Tuning a minibinder against a bacterial heme-binding protein

The target, a bacterial heme-binding protein or one domain of it, has this sequence: MYQTYHLSHADALLIINTIRQELERDQKGAAIAVTDAHGELLAFLRTDGCKLPSVTIAINKAFTAAREQKESKTIGQSSLERPFPMTNFGDLRYTAWGGGVPICYQGNVIGAVGVSGLPEEEDMVYAQNGVNALNLDAK

The starting binder has 69 residues: GHRRRRKLRRFREFYARTIDVMIGNVEQYENSAAAAGPEGREKVFEDFLRQQAAALSNFPAFVARLLAE

Predicted starting complex, target first:
């Protein structure tokens, strides 16, 4: 038996609200997903102006970042080095789009953020800003 | 009977989830391509095609699993 840190629902709501405020400031819409370390959904928000197909992709980005313990964009690079795509693991939630970012505390991934609905690079920036709002490494 | 109906239901669910992913990939492509220059747009389109191929690549294994059961 051992104890581990877990992302709380309060942490997840802080991430959601931070990204929502930035999206509204920028007059943009997106889907925002926050998962635990297993890639299972803790919180989700679809902001106004986000198209419905982005919902699934945001959740998948967070899932991928949690399960692979790295940014979802890096999966595409790994696919060029592998004999078959990540979806061959039997889970359609694996995606190589950027916009999934792991949440790290003391060398461990405790959750992830996924953002979708904007250009890939913008999705990545909003997701990272959400993670940064927790200030985990500054404490 | 009962087994065949359950396998059909599992296939419908798998198909629906695959389509949702593929539609989402189209939207991600469109968003990213709109922000890219000509060279970047071509790269994003290749990424999109690879994502679509990846989504479809699970069908043979899924069908093989249903046949083995």
């Amino acid at each position: 038996m051992y104890q581990t840190y877990h992302l709380s629902h309060a942490d997840a709501l802080l991430i959601i609200n931070t990204i929502r405020q930035e999206l509204e400031r920028d007059q943009k819409g997106a889907a925002i997903a926050v998962t635990d370390a297993h890639g299972e959904l803790l919180a989700f928000l679809r902001t106004d102006g986000c198209k419905l197909p982005s919902v699934t992709i945001a959740i998948n980005k967070a899932f991928t970042a949690a399960r692979e313990q790295k940014e979802s964009k890096t999966i595409g690079q790994s696919s060029l080095e592998r004999p078959f795509p990540m979806t061959n693991f039997g889970d359609l939630r694996y995606t190589a789009w950027g916009g999934g970012v792991p949440i790290c505390y003391q060398g461990n991934v405790i959750g992830a953020v996924g953002v979708s609905g904007l250009p890939e690079e913008e999705d990545m920036v909003y997701a990272q800003n959400g993670v940064n709002a927790l200030n985990l490494d500054a404490k | 009977g009962h087994r065949r109906r359950r396998k059909l239901r599992r296939f419908r669910e798998f198909y629906a989830r695959t389509i949702d992913v593929m539609i989402g990939n189209v939207e991600q492509y469109e968003n990213s391509a709109a922000a890219a220059g000509p060279e970047g747009r071509e790269k994003v389109f290749e990424d999109f095609l690879r994502q679509q191929a990846a989504a479809l690549s699970n069908f043979p294994a899924f069908v093989a699993r249903l046949l083995a059961e």

The site combines a helical stretch of the target, carrying P53, S54, T56, I57 and K61, with loops that present K51, L92, A96, W97 and G117 to P119. The binder meets it with two helices. All structures and binding outcomes here are computed by a model, and none is measured. Each trial modifies the incumbent, the best design so far, and residues belong to the binder unless assigned to the target.

Trial 1 makes G24→E, A35→D and Q51→S, and predicted affinity is far lower. The variant has no reliable pose, so only the old contacts offer clues. G24 lies near target P53 and I57, and A35 rests on target P119, both nonpolar settings for a new acid. Serine may also be too short to reach target A96 and W97 as Q51 does.

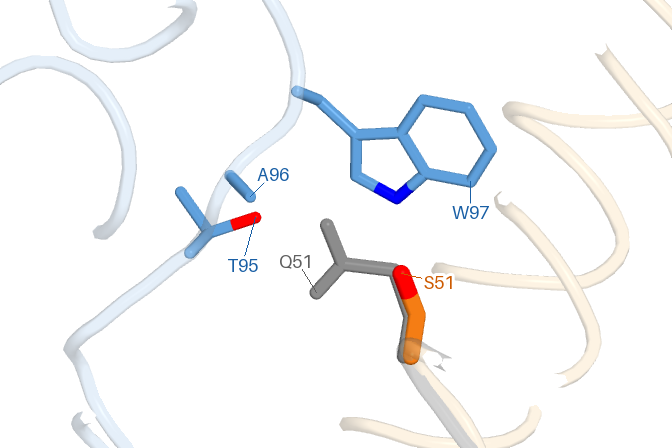
Q51→S is overlaid on the incumbent's pose by target T95, A96 and W97, with the old side chain gray, the new one orange and target residues blue. The close-ups each come from a single predicted structure, whose polar contacts are dashed; the text counts only contacts that most of the models share.

Trial 2 pairs F14→M with V44→E. The result is far inferior by the score and cannot be placed with confidence. F14, in helix 1, covers target L92, while V44, in helix 2, grazes target W97. Losing the ring or bringing a charge beside the tryptophan could each weaken a hydrophobic contact.

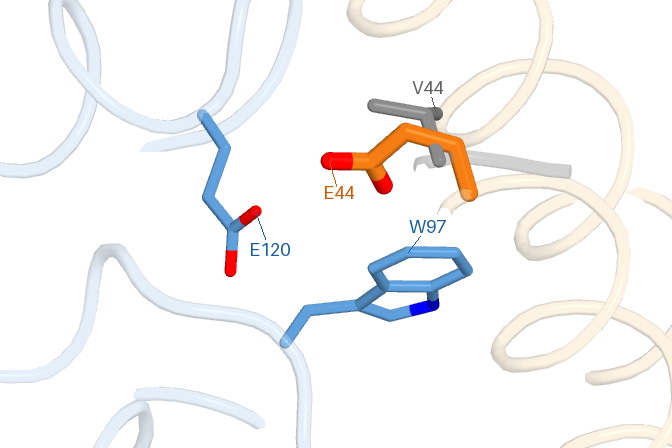
V44→E is shown with target W97 and E120.

With E27→M, F48→Y and N58→E in trial 3, predicted affinity is lower. Methionine keeps the contact with target K51 and P53 but loses the glutamate's hydrogen bonds to target S54. Y48 still lies against target W97, and E58 gains a hydrogen bond to target T87 and contact with target G90 and L92. The lost polar bonds may outweigh these gains.

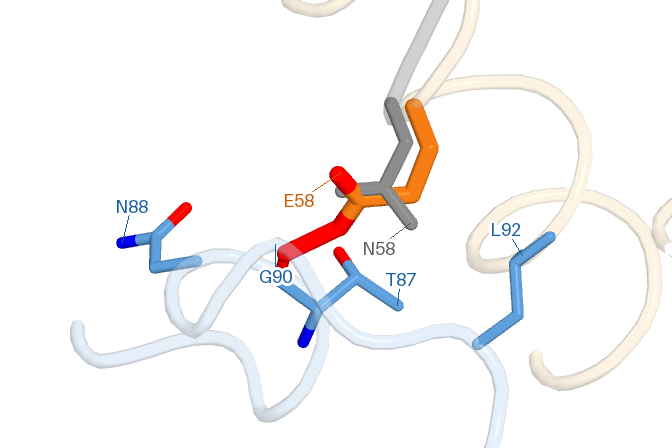
N58→E is shown with target T87, N88, G90 and L92.

Trial 4 introduces E27→Y and Q28→F, giving a much lower predicted affinity. No dependable pose emerges. Q28 hydrogen-bonds to target K61, S116 and the L118 backbone, which a phenylalanine side chain cannot do, and two adjacent rings may also crowd helix 1 away from the site.

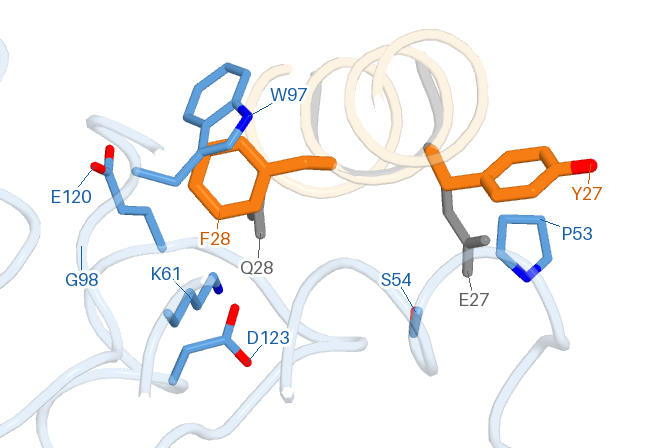
Q28→F and E27→Y are overlaid on the incumbent's pose near target P53, S54, K61 and W97.

Trial 5 combines N31→A, F48→G and A55→G. It is greatly inferior by the score, and its placement is uncertain. The swaps remove the amide that bonds to the backbone of target G117 and the ring that touches target W97. Two glycines probably loosen helix 2 as well.

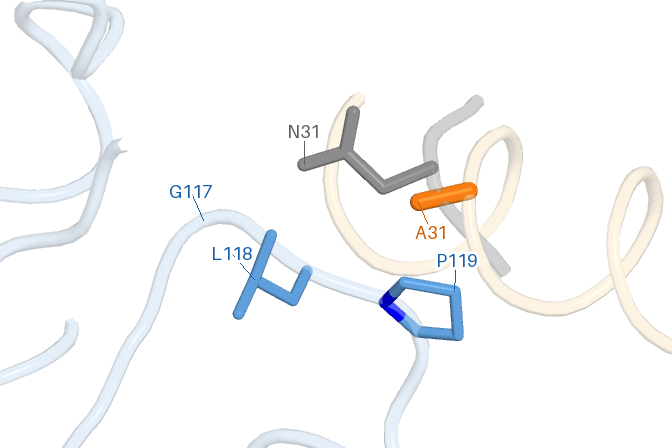
N31→A is shown with target G117, L118 and P119.

After F14→V, N25→I and Q28→Y in trial 6, predicted affinity is again far lower, with no trustworthy pose. Isoleucine cannot replace the hydrogen bond from N25 to target W97. Valine offers target L92 less surface, and tyrosine may be too bulky for the polar niche of Q28.

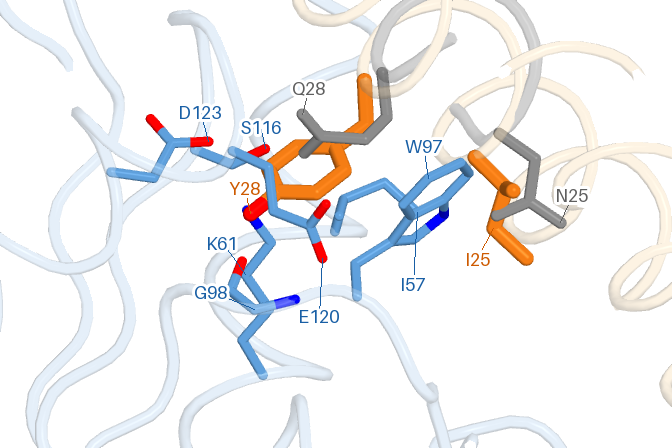
Q28→Y and N25→I are overlaid on the incumbent's pose near target K61, W97 and S116.

Trial 7 tests V21→L, N25→D and F48→E. The variant is far inferior by the score, and the model cannot settle its position. V21 only brushes target T56, I57, N60 and L92. The other swaps put two acids where an amide and a ring meet target W97, which plausibly makes that surface costly to bury.

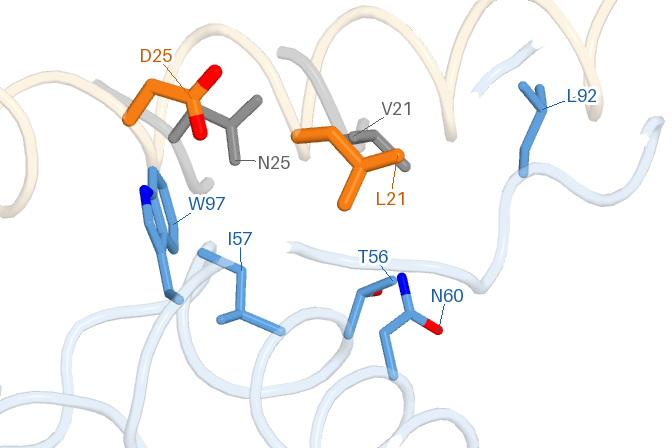
V21→L and N25→D are shown with target T56, I57, N60, L92 and W97.

For trial 8, with N25→L and N58→W, predicted affinity is much lower and the pose unresolved. Leucine gives up the hydrogen bond to target W97. N58 makes only slight contact with target T87, G90 and L92, but tryptophan may overfill that space.

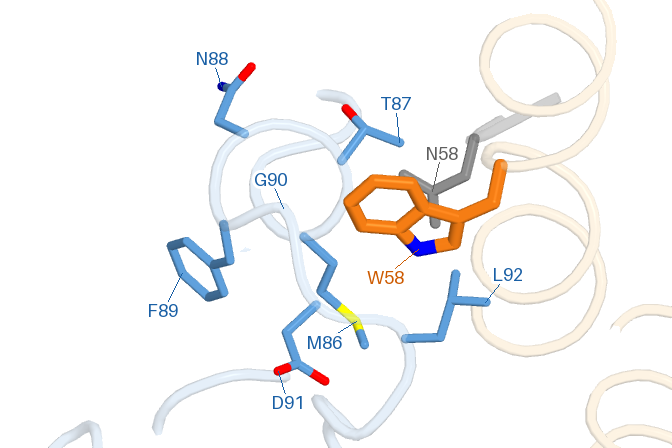
N58→W is shown beside the target segment from M86 to L92.

Trial 9 makes T18→V, I23→G and N31→R, and proves far inferior by the score. The pose is again unreliable. T18 skims target L92, and I23 rests on target P53. Glycine may destabilize helix 1, while arginine may be too long to reproduce the bond from N31 to the target G117 backbone.

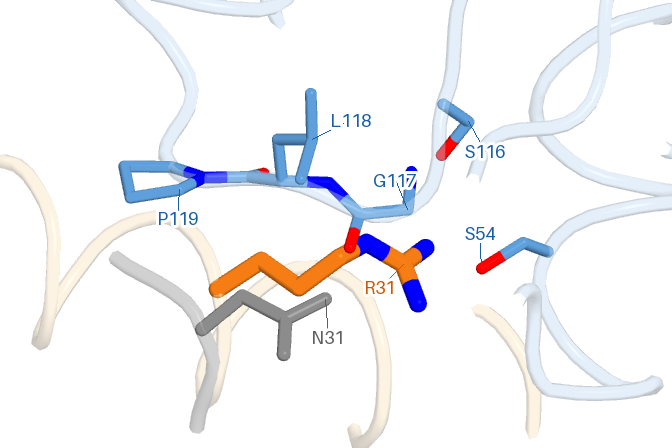
N31→R is overlaid on the incumbent's pose near target G117, L118 and P119.

Trial 10 combines T18→V, Q28→E and N58→H. Predicted affinity is higher, and this design becomes the incumbent. E28 retains the bond to target S116, lies against target I57 and W97, and forms a salt bridge with target K61, apparently tolerating the nearby acid of target D123. V18 now sits on target L92, H58 settles against target G90, D91 and L92, and E27 gains a salt bridge with target K51. Charge pairing and closer packing may both help, though no swap is isolated. V18 also appears in trial 9, a reminder that a group's outcome need not describe each member.

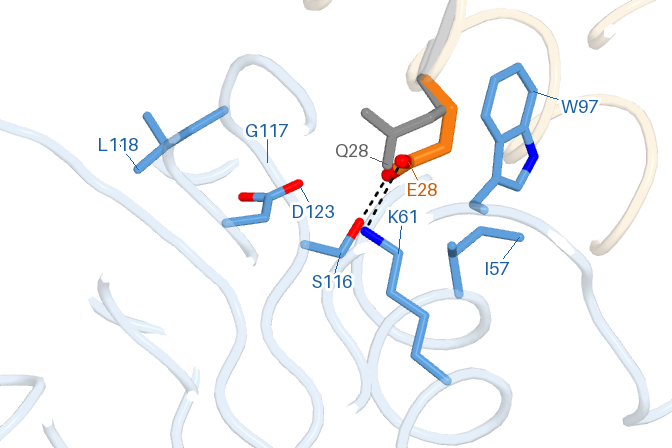
Q28→E is shown with target I57, K61, W97, S116 and D123.

In trial 11, V18→L, E28→K and A55→Q leave predicted affinity far lower, without a credible pose. Lysine puts a positive charge where E28 pairs with target K61, so repulsion is a likely cause. The other two swaps add bulk near target L92.

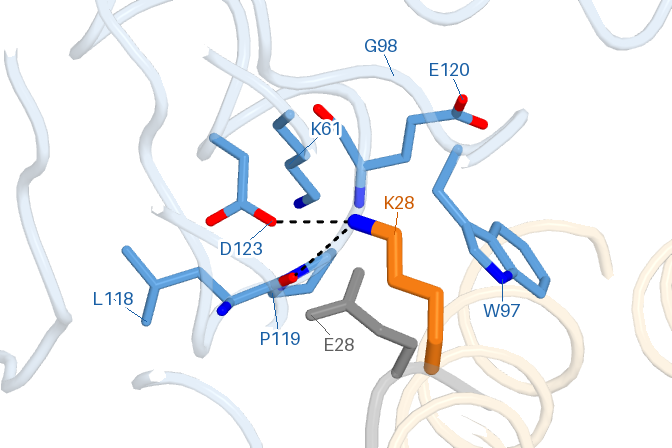
E28→K is shown with target K61, W97, E120 and D123.

Trial 12 brings D20→E, E46→W and D47→K. The design is superior by the score, and all three swaps carry forward. D20 scarcely reaches target T56, whereas the longer E20 hydrogen-bonds to it. D47 simply touches target W97, but K47 also contacts target A96, bonds to its backbone and forms a salt bridge with target E120. Nearby, V44 closes onto target W97, and Q51 bonds to target T95 and the A96 backbone. Position 46 has no lasting target contact before or after, so reach and charge matching at the other two seem the likelier explanation.

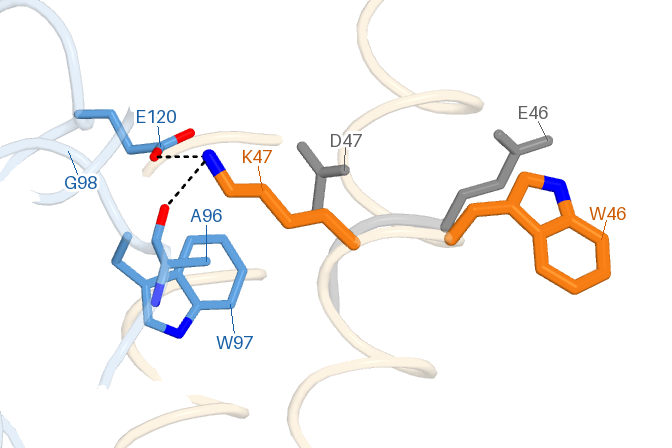
D47→K and E46→W are shown with target A96, W97, G98 and E120.

Trial 13 makes I23→A, P38→E and A53→E, with predicted affinity about unchanged. The incumbent stays. Alanine gives up most of the contact with target P53, suggesting that it is dispensable, and positions 38 and 53 do not engage the target.

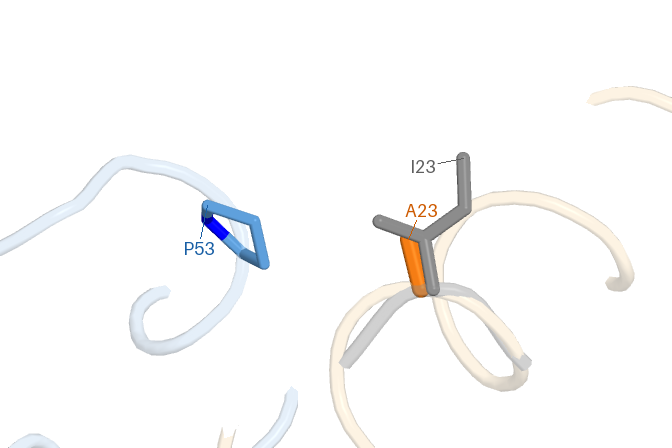
I23→A is shown with target P53.

Trial 14, with E20→D, E27→T and A55→E, is far inferior by the score. D20 loses the bond to target T56, and T27 loses the salt bridge with target K51 and most contact with target P53. Position 55 still only grazes target L92. V21, Q51 and H58 also lose contacts, so shortening two side chains may loosen the wider interface.

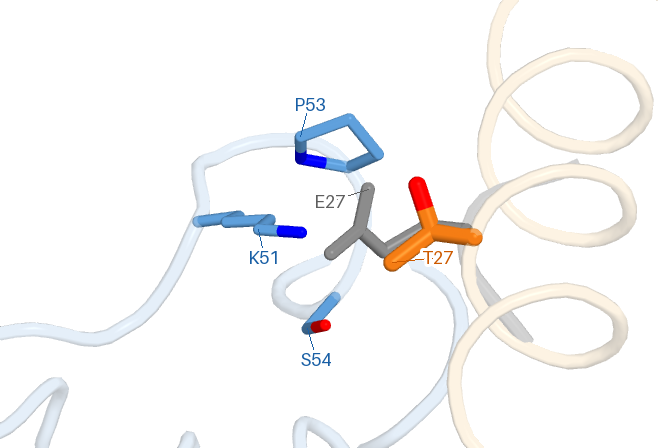
E27→T is shown with target K51, P53 and S54.

Trial 15 pairs L8→R with A53→E. It is level with the incumbent by the score and is not retained. Neither position makes a steady target contact, and a new bond from R50 to the backbone of target S79 brings no evident benefit.

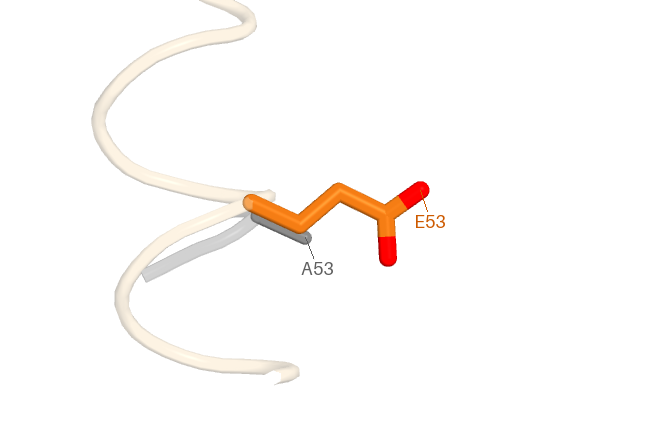
A53→E is shown, with no target residue near enough to draw.

With I23→A and P60→R in trial 16, predicted affinity is higher, making this the incumbent. A23 again retains little contact with target P53, and position 60 stays clear of the target. F14 regains its packing on target L92, while Q51 loses its bond to the target A96 backbone. These contacts do not readily explain the gain. Replacing proline may steady helix 2, but that swap is never tested alone.

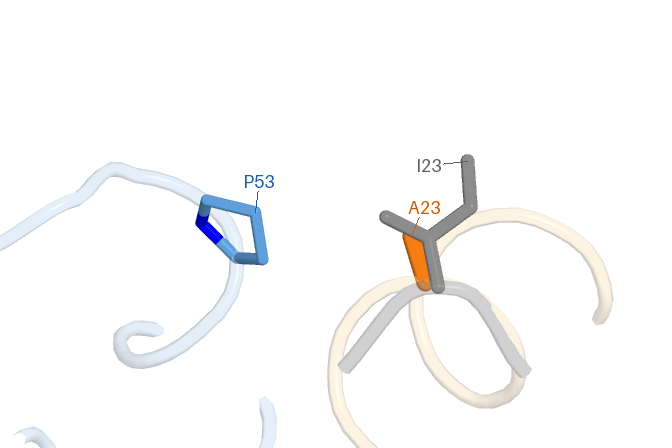
I23→A is shown beside target P53.

Trial 17 tests E27→D, S32→D and H58→S, and predicted affinity is much lower. D27 keeps the charge but loses the salt bridge with target K51, suggesting that length matters. D32 preserves the bond to the target E120 backbone but sits close to that residue's like charge. S58 touches target L92 but no longer G90 or D91, and V21, A54 and S57 lose packing too.

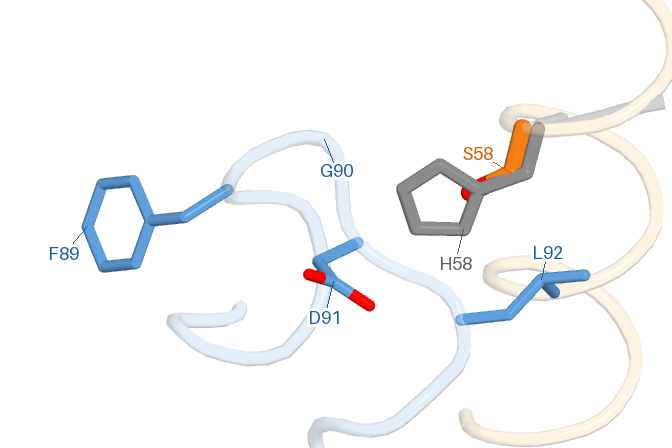
H58→S is shown with target F89, G90, D91 and L92.

Trial 18 makes V18→M and A54→P, which is far inferior by the score. Methionine hardly touches target L92, where valine packs against it, and position 54 shifts from target M86 to T87. Proline probably distorts helix 2, consistent with S57 losing contact with target T87. V21 also leaves target L92.

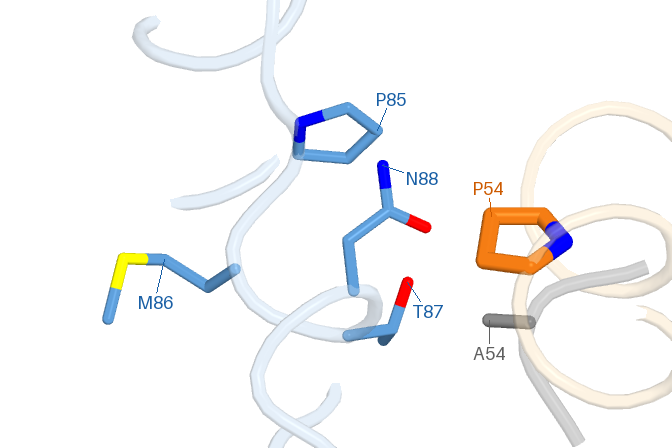
A54→P is shown with target P85, M86, T87 and N88.

The best design overall comes from trial 16 and carries T18→V, D20→E, I23→A, Q28→E, E46→W, D47→K, N58→H and P60→R. Its modelled interface is confident, and its predicted affinity is far higher than that of the start.

The final sequence is: GHRRRRKLRRFREFYARVIEVMAGNVEEYENSAAAAGPEGREKVFWKFLRQQAAALSHFRAFVARLLAE

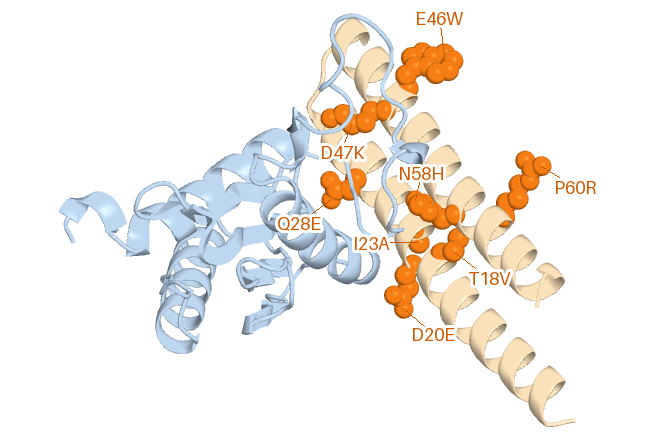
The final complex has the target in pale blue, the binder in pale orange and the side chains that differ from the start as orange spheres.

The predictions favor a binder that covers two hydrophobic side chains, although grouped swaps leave each position's share uncertain. Target L92 takes F14, compact valines at 18 and 21, and a medium-sized ring, histidine, at 58. Target W97 takes V44, F48 and Q51, with a hydrogen bond from N25. Around them, the predictions favor long side chains with matching chemistry: glutamates at 27 and 28 for target K51 and K61, another at 20 for target T56, and lysine at 47 for target E120. The small polar N31 and S32 suit the target backbone at G117 and E120.

The same predictions argue against shortening the glutamates at 20 and 27, placing aromatic rings at 27 or 28 or a positive charge at 28, and putting acids at 32, 44 or 48. They also disfavor new glycines or prolines within the helices. Position 23 can be small, while 8, 38 and 53 appear tolerant of charge.